The starting design is an antibody Fv against the Death-on-curing protein from Pseudomonadota. Its heavy chain sits mainly on a target loop, and its light chain lies against the neighbouring helices. Every structure and binding effect described here is computed, not measured.

Target: MSSWRWIRADLVYAVHEIQLARHGGLDGIRDKNAVESALARPEQLDAYGNPKPDTADLAAAYAYGFARNHGFSDGNKRTAWVIARVFLADNGLSLQFSEIDAIHTMESVANGSLEEKQLADWFRQRIV

Starting design: VH: QVQLQESGPGLVKPSETLSLTCTVSGFSVSRAYWHWVRQAPGKGLEWLGVIYHDGGTDYNTPFTSRLTISVDTSKNQFSLKLSSVTAADTAVYYCARESTSSLVHWGQGTLVTVSS VL: EIVLTQSPDFQSVTPKEKVTITCRASQSVSFGVHWYQQKPDQSPKLLIKHGTLLNSGIPSRFSGSGSGTDFTLTINSLEAEDAATYYCQQSYDNPYTFGQGTKLEIK

In silico complex, binder last:
């Protein structure tokens, strides 16, 4: 069985706080269940998913969930991106990307024009 | 520096309405969630309620019929009204700012005594 | 409603000792708990947020640990100024709730 190092809730809140401090926006957790669901989904996908997810699938599940579930009043997209990168780094993986490409990709996730599987493919192509 | 300051009468008669205002400086009241918490003499902390960006509120269950929290963005203030008070409502009342679920900034507190 | 139970209610401690205070939640708190220090006649001061994160300006002798239902505040090498009442608090579900408090006194 895979033993991934999962993202902890306290890290999500620390990342979100930093994003608000650097970029501004409305403070607050709008939907606590949405935050919990975004945290839980990658672990559920790993436990019950068919086919079994790889690290790109799991990173995408984190980024998609946080960007789309709107658990925070602001900063969901930026928080989502950082969380996905931390997940990969904590599991010994590097991501090679251009900043502009990452911004456009996360904007496409947030506005609904990029689906989770497409985001997984995006990560898979850039994991080194 | 974010600062919060409670103000209002320190003595309220039974059956009347307790009314307090929290004046916020160094931060816009429209950009966070704002709380009232009280502490009866010698007792622990009791959460009363919160007001959100959209003016929505959540109140602790014993207070739902008596408590009103409101915001005045033009004065950068938020307020508490607690109706039909009794001696059991004697407490120090704190206002507080929530930042990412924790209560990061607190006022100095104001004692309100309910007595005839 | 999530009930937080602290232990102990009271502790008399010698300076420079390690102090632990526990907080047990009646159900899982995925946010972790927040820890506050309250000195006599003062408002509470946030020490630890989300179970483990040290708030800005708080001395590094304070730390938090735990997850789920069991949380601990640790003071490594207690100082005289740490005499206070300590509260844990959850904000996972409404109403927000506090533990009953733990009073620390210096011997």
């Amino acid at each position: 069985m895979s033993s991934w190092r999962w993202i902890r809730a306290d890290l999500v809140y620390a990342v979100h706080e930093i994003q608000l401090a650097r970029h501004g926006g409305l403070d607050g957790i709008r939907d606590k269940n949405a935050v919990e669901s975004a945290l839980a989904r990658p672990e559920q996908l790993d436990a019950y998913g068919n086919p079994k997810p790889d690290t790109a699938d799991l990173a995408a599940a984190y980024a998609y969930g946080f960007a789309r579930n709107h658990g925070f009043s602001d900063g969901n997209k930026r928080t989502a991106w950082v969380i996905a990168r931390v997940f990969l780094a904590d599991n010994g993986l590097s991501l090679q990307f251009s900043e502009i490409d990452a911004i456009h990709t996360m904007e496409s996730v947030a506005n609904g024009s990029l689906e989770e599987k497409q985001l997984a493919d995006w990560f898979r192509q850039r994991i080194v | 520096q974010v600062q919060l300051q409670e103000s209002g009468p320190g003595l309220v008669k039974p059956s009347e309405t307790l009314s307090l205002t929290c004046t916020v400086s160094g931060f816009s009241v429209s950009r966070a969630y704002w709380h009232w918490v009280r502490q009866a003499p010698g007792k622990g902390l009791e959460w009363l309620g919160v007001i959100y960006h959209d003016g929505g509120t959540d109140y602790n269950t014993p207070f739902t019929s008596r408590l009103t929290i409101s915001v005045d963005t033009s004065k950068n203030q938020f307020s508490l009204k607690l109706s039909s008070v009794t001696a059991a409502d004697t407490a120090v009342y704190y206002c507080a700012r929530e930042s990412t679920s924790s209560l990061v900034h607190w006022g100095q507190g104001t004692l309100v005594t309910v007595s005839s | 409603e999530i009930v937080l139970t602290q232990s102990p209610d009271f502790q008399s401690v010698t300076p420079k000792e390690k102090v632990t205070i526990t907080c047990r939640a009646s159900q899982s708190v995925s946010f972790g708990v927040h820890w506050y220090q309250q000195k006599p006649d003062q408002s509470p001061k946030l020490l630890i947020k989300h179970g483990t994160l040290l708030n800005s300006g708080i001395p590094s002798r304070f730390s938090g640990s735990g997850s789920g239902t069991d949380f601990t505040l640790t003071i490594n090498s207690l100082e005289a100024e740490d005499a206070a009442t300590y509260y844990c608090q959850q904000s996972y579900d409404n109403p927000y709730t506090f533990g009953q408090g733990t009073k620390l006194e210096i011997k």

Numbering runs sequentially along each chain and follows no antibody scheme. Each variant is built on and compared with the current lead, initially the starting design.

Which way do heavy-chain Arg31Tyr and light-chain His50Trp together shift affinity? Arg31 hydrogen-bonds to the backbone of target Gly25 and Asp27 and rests on Leu26, while His50 lies against target Tyr13.

Result: Sharply downward, in the prediction. No reliable pose emerges, and the two replacements cannot be judged separately.

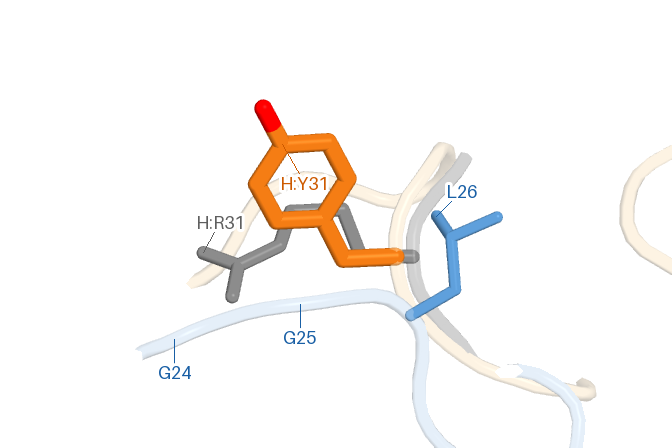
Heavy-chain Arg31Tyr beside target Gly24, Gly25 and Leu26, with the old side chain gray, the new one orange and target residues blue. Here and below, any dashes link polar atoms that lie close in one sampled model; the text goes by what most predictions agree on, which may be fewer bonds.

Is light-chain Ser30Leu a help, a hindrance or neither? This CDR-L1 serine only brushes target Ala9 and Glu36.

Result: A large predicted hindrance. The binder's placement becomes uncertain; a bulkier, nonpolar group may be poorly suited beside the glutamate.

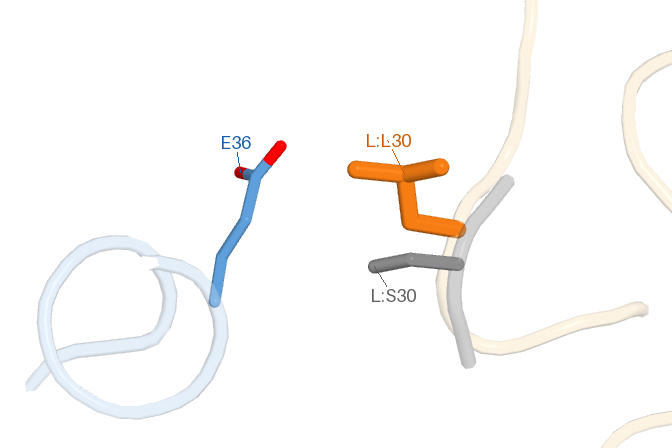
Light-chain Ser30Leu near target Glu36.

Does heavy-chain Tyr33His improve complementarity? The CDR-H1 tyrosine covers target Gly28 and Ile29, hydrogen-bonding to the Ile29 backbone and Ser73.

Result: No, predicted binding worsens greatly. No dependable pose shows why, but the smaller ring probably lacks tyrosine's reach.

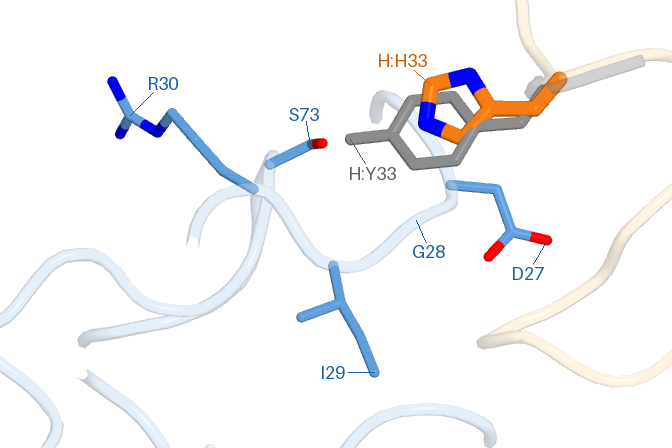
Heavy-chain Tyr33His with target Gly28, Ile29 and Ser73.

Do heavy-chain Tyr33Ile and Ser101Ile make the antibody bind better? Tyr33 has the contacts just described, and Ser101 in CDR-H3 grazes target Ile29.

Result: No, it is expected to bind far worse. The complex cannot be modelled with confidence. Losing the tyrosine is a plausible cause, though Ile101 may contribute.

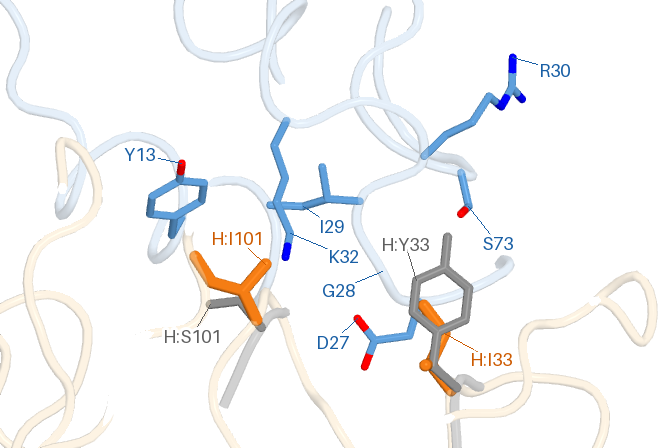
Heavy-chain Tyr33Ile and Ser101Ile with target Tyr13, Gly28, Ile29 and Ser73.

In which direction do light-chain Ser30Lys and Thr52His move affinity? Ser30 skims target Ala9 and Glu36, and Thr52 in CDR-L2 hydrogen-bonds to target Asp10.

Result: Downward; computed affinity drops. Lysine near a glutamate looks attractive, but there is no trustworthy pose to show a salt bridge or explain the loss.

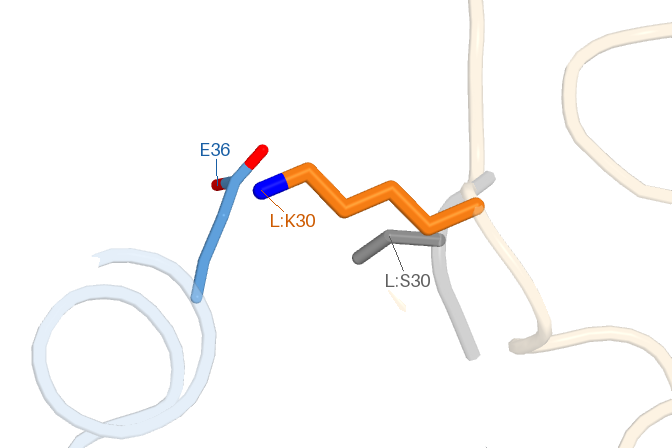
Light-chain Ser30Lys near target Glu36, laid onto the earlier design's pose.

What is your verdict on heavy-chain Ser101Thr with light-chain Thr52Val? Ser101 scarcely meets target Ile29, while Thr52 makes its hydrogen bond to target Asp10.

Result: Neither help nor hindrance in predicted binding, so the starting design remains the current lead. Heavy-chain Thr101 and Thr100 now rest against Ile29, and Val52 touches Asp10 without the hydrogen bond. Light-chain Phe31 leaves target Tyr13, Ile29 and Lys32. Gains and losses may cancel.

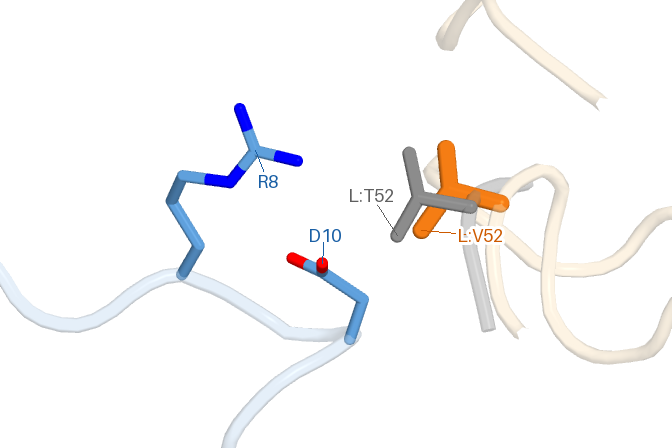
Light-chain Thr52Val beside target Arg8 and Asp10.

Does light-chain Tyr92Lys improve the fit? The CDR-L3 tyrosine lies against target Glu36 and hydrogen-bonds to it.

Result: Yes, predicted binding improves, and this becomes the current lead. Lys92 only brushes target Lys32 and Asn33. Heavy-chain Thr100 gains target Ile29, while light-chain Phe31 trades target Tyr13, Ile29 and Lys32 for Arg8 and Ala9. Positive charge near Glu36 may help, but the contacts do not clearly explain the gain.

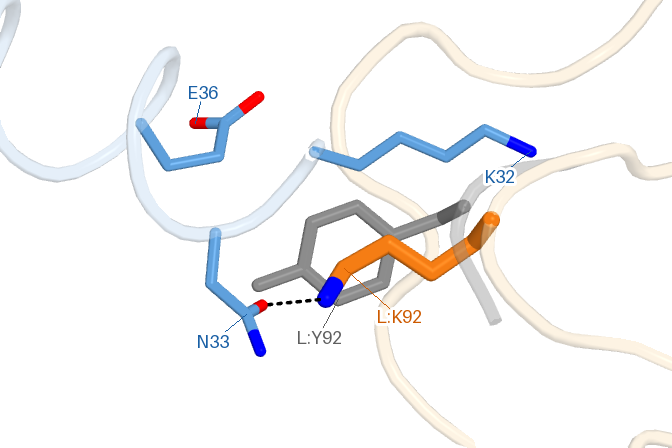
Light-chain Tyr92Lys with target Lys32, Asn33 and Glu36.

Does heavy-chain Arg31Leu tighten binding? The CDR-H1 arginine lies on target Leu26 and hydrogen-bonds to the backbone at Gly25 and Asp27.

Result: No, modelled binding weakens. Leucine keeps the backbone-to-backbone bond with Asp27 but loses Gly25 and Leu26, and heavy-chain Thr100 slips off target Tyr13. Arginine's length and hydrogen-bond donors probably suit this exposed backbone.

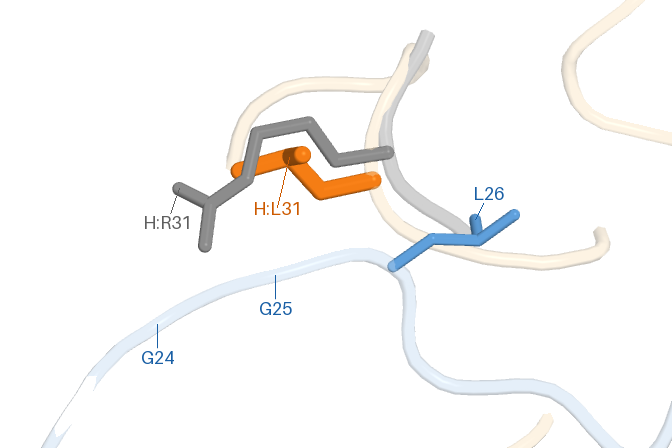
Heavy-chain Arg31Leu beside target Gly24, Gly25 and Leu26.

Where does affinity go with heavy-chain Arg97Tyr plus light-chain Lys49Gln? Arg97 in CDR-H3 forms a salt bridge with target Asp27, as framework Lys49 does with target Glu17.

Result: Steeply downward, by computation. The pose is unresolved, but neutral side chains cannot form either salt bridge, which likely matters.

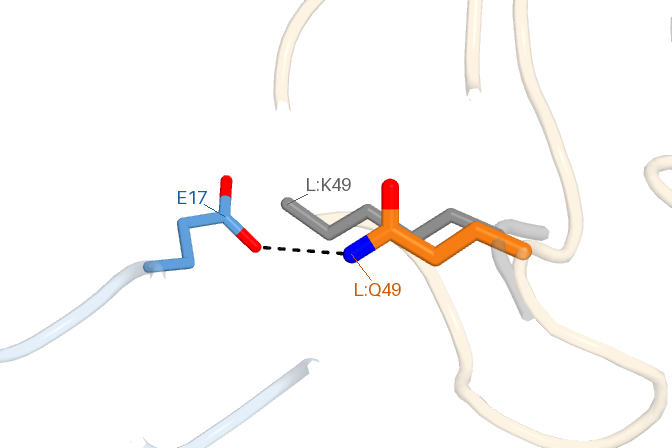
Light-chain Lys49Gln near target Glu17.

Do heavy-chain Arg97Lys and light-chain Tyr96Arg help, hinder or do neither? Arg97 pairs with target Asp27, and Tyr96 in CDR-L3 hydrogen-bonds to target Lys32.

Result: They greatly hinder predicted binding, leaving no convincing pose. Lysine may miss arginine's geometry despite keeping its charge, or Arg96 may repel Lys32.

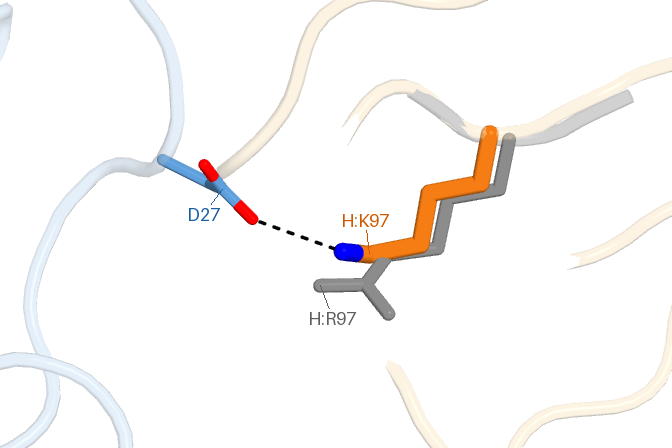
Heavy-chain Arg97Lys near target Asp27.

Is complementarity better with heavy-chain Thr100Ile and light-chain Phe31Ser? Thr100 in CDR-H3 touches target Tyr13 and Ile29, and its backbone bonds to Asp27. Phe31 in CDR-L1 lies over target Arg8, Ala9 and Asp10.

Result: Yes, computed binding improves, and both replacements join Lys92 in the current lead. Ile100 keeps threonine's contacts and adds target His16, Leu20 and Phe72, along with packing against Asp27 and Gly28. Ser31 hardly reaches the target. Filling a largely nonpolar pocket plausibly helps, though neither replacement is tested alone.

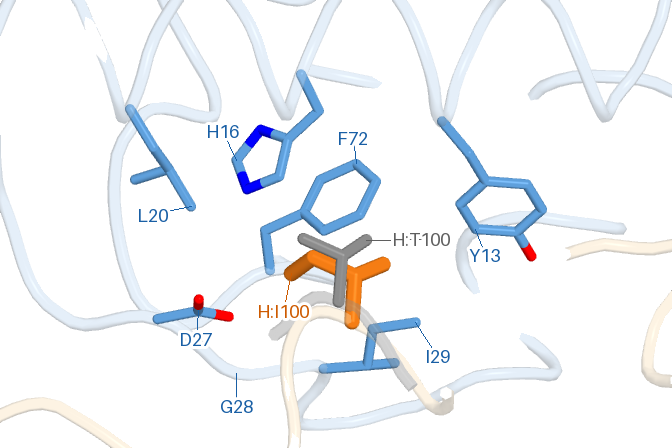
Heavy-chain Thr100Ile among target Tyr13, His16, Leu20, Ile29 and Phe72.

Does light-chain Leu53Lys make a better binder? The CDR-L2 leucine rests on target Asp10 and Ala14.

Result: No, it is predicted to bind far worse. Lysine merely grazes Ala14 and forms no salt bridge with Asp10. Heavy-chain Ile100 gains target Glu17 but loses packing against Leu20, Asp27 and Gly28. This helix surface seems to favor nonpolar packing over charge.

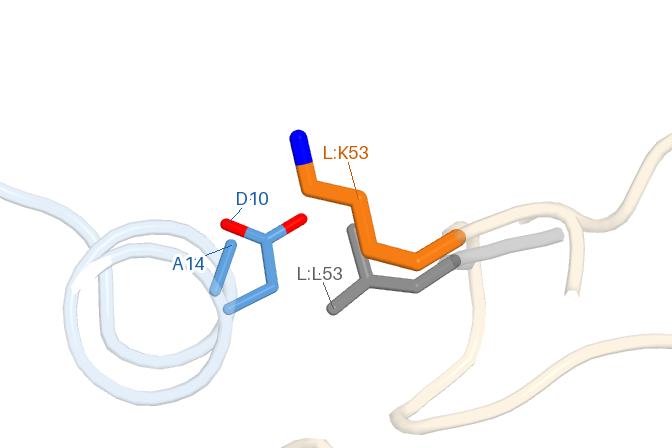
Light-chain Leu53Lys beside target Asp10 and Ala14.

Which way does affinity shift with heavy-chain Tyr33His and Ser99Asn? Tyr33 engages target Gly28, Ile29 and Ser73, while Ser99 in CDR-H3 hydrogen-bonds to target Asp27.

Result: Far downward in the calculation, with no settled pose. His33 was already damaging alone in the starting design, so this says little about Asn99.

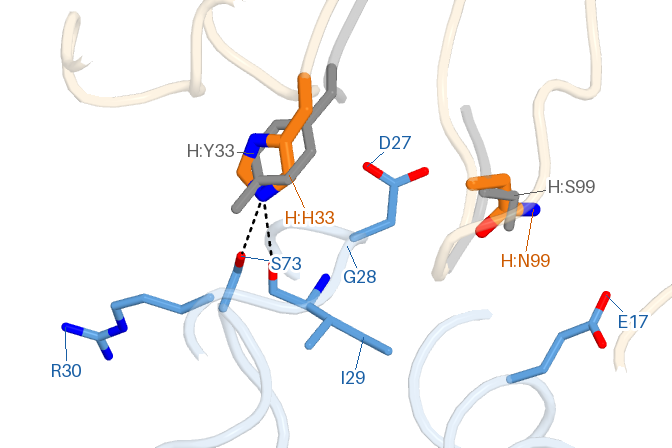
Heavy-chain Tyr33His and Ser99Asn with target Asp27, Gly28, Ile29 and Ser73.

How would you judge light-chain Gly32Phe: help, hindrance or neither? This CDR-L1 glycine makes no consistent contact with the target.

Result: A large help to predicted binding, and the variant becomes the current lead. Phe32 lies against target Tyr13 and Lys32, probably filling space that glycine leaves empty. That apparently outweighs the loss of heavy-chain Tyr33's hydrogen bond to target Ile29. Heavy-chain Ile100 also shifts its packing from target Asp27 and Gly28 to Glu17.

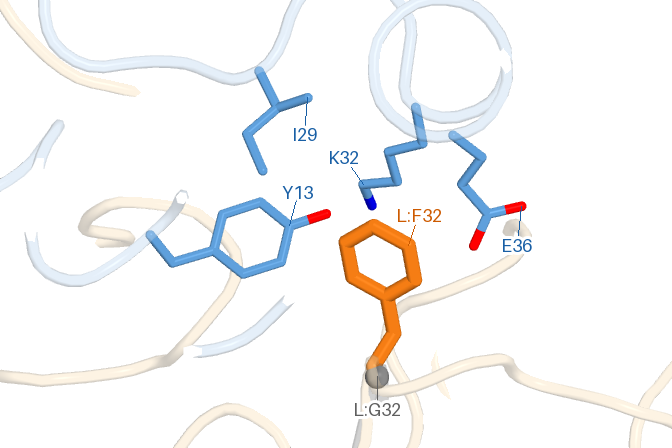
Light-chain Gly32Phe among target Tyr13, Ile29, Lys32 and Glu36.

Does heavy-chain Tyr33Ile on its own improve the interface? In the current lead, the tyrosine simply rests on target Gly28.

Result: No, modelled binding worsens. Isoleucine scarcely reaches target Asp27 and Gly28, and light-chain Tyr96 loses its bond to target Lys32. A broad ring probably covers the glycine better than a short, branched side chain does.

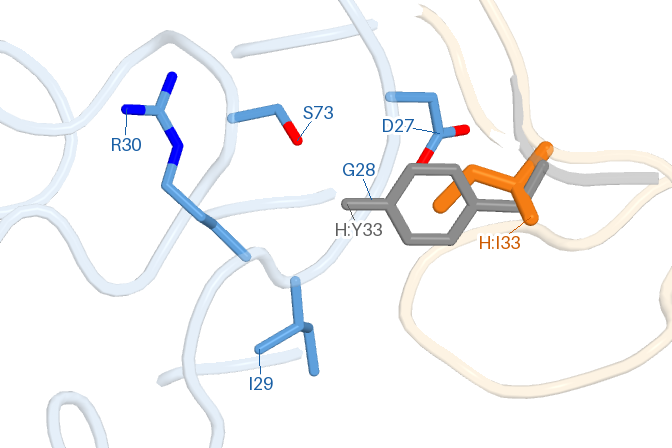
Heavy-chain Tyr33Ile with target Asp27, Gly28, Ile29 and Ser73.

Does heavy-chain Ile100Asn strengthen binding? The isoleucine nestles among target Tyr13, His16, Glu17, Leu20 and Ile29, with its backbone bonded to Asp27.

Result: No, expected binding falls. Asparagine keeps Ile29 and the backbone bond and gains a hydrogen bond to His16, but loses the other packing. Light-chain Leu53 also leaves target Asp10. The new polar bond apparently cannot make up for the lost nonpolar contact.

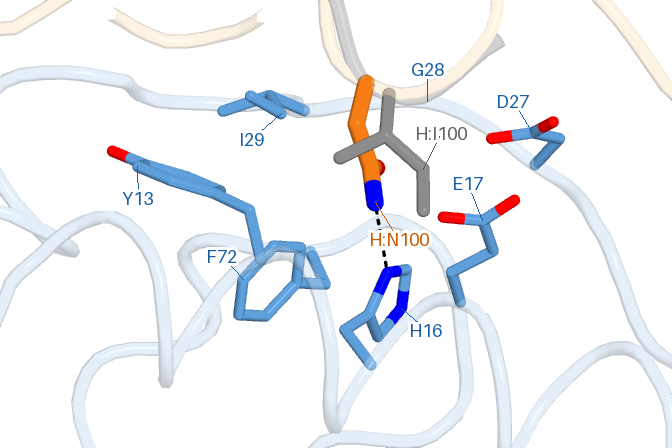
Heavy-chain Ile100Asn among target Tyr13, His16, Glu17, Asp27 and Ile29.

The best design overall carries heavy-chain Thr100Ile and light-chain Phe31Ser, Gly32Phe and Tyr92Lys. It is predicted to bind far better than the starting design, through a confidently modelled interface.

Final design: VH: QVQLQESGPGLVKPSETLSLTCTVSGFSVSRAYWHWVRQAPGKGLEWLGVIYHDGGTDYNTPFTSRLTISVDTSKNQFSLKLSSVTAADTAVYYCARESISSLVHWGQGTLVTVSS VL: EIVLTQSPDFQSVTPKEKVTITCRASQSVSSFVHWYQQKPDQSPKLLIKHGTLLNSGIPSRFSGSGSGTDFTLTINSLEAEDAATYYCQQSKDNPYTFGQGTKLEIK

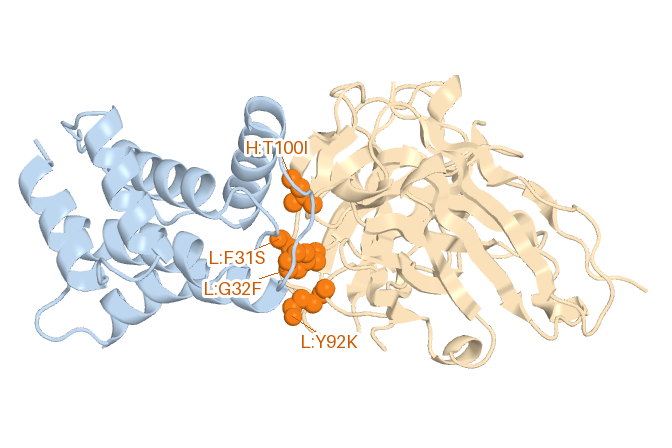
The final complex, with the target pale blue, the binder pale orange and side chains that differ from the start as orange spheres.

The predictions favor nonpolar bulk around target Tyr13: an aromatic ring at light-chain position 32 and isoleucine at heavy-chain position 100, with light-chain Leu53 covering target Asp10 and Ala14. Along the target loop from Gly25 to Ile29, they favor the long hydrogen-bond donor of heavy-chain Arg31 and the broad ring of heavy-chain Tyr33. They also prefer lysine to tyrosine at light-chain position 92, which hydrogen-bonds to target Asn33 in the final model.

On evidence from paired replacements only, they favor keeping heavy-chain Arg97 and Ser99 on target Asp27, light-chain Lys49 on target Glu17, light-chain His50 on target Tyr13 and light-chain Tyr96 on target Lys32. They disfavor leucine at light-chain position 30, smaller side chains at heavy-chain position 33, and polar or charged replacements for heavy-chain Ile100 or light-chain Leu53, even when a possible partner lies nearby.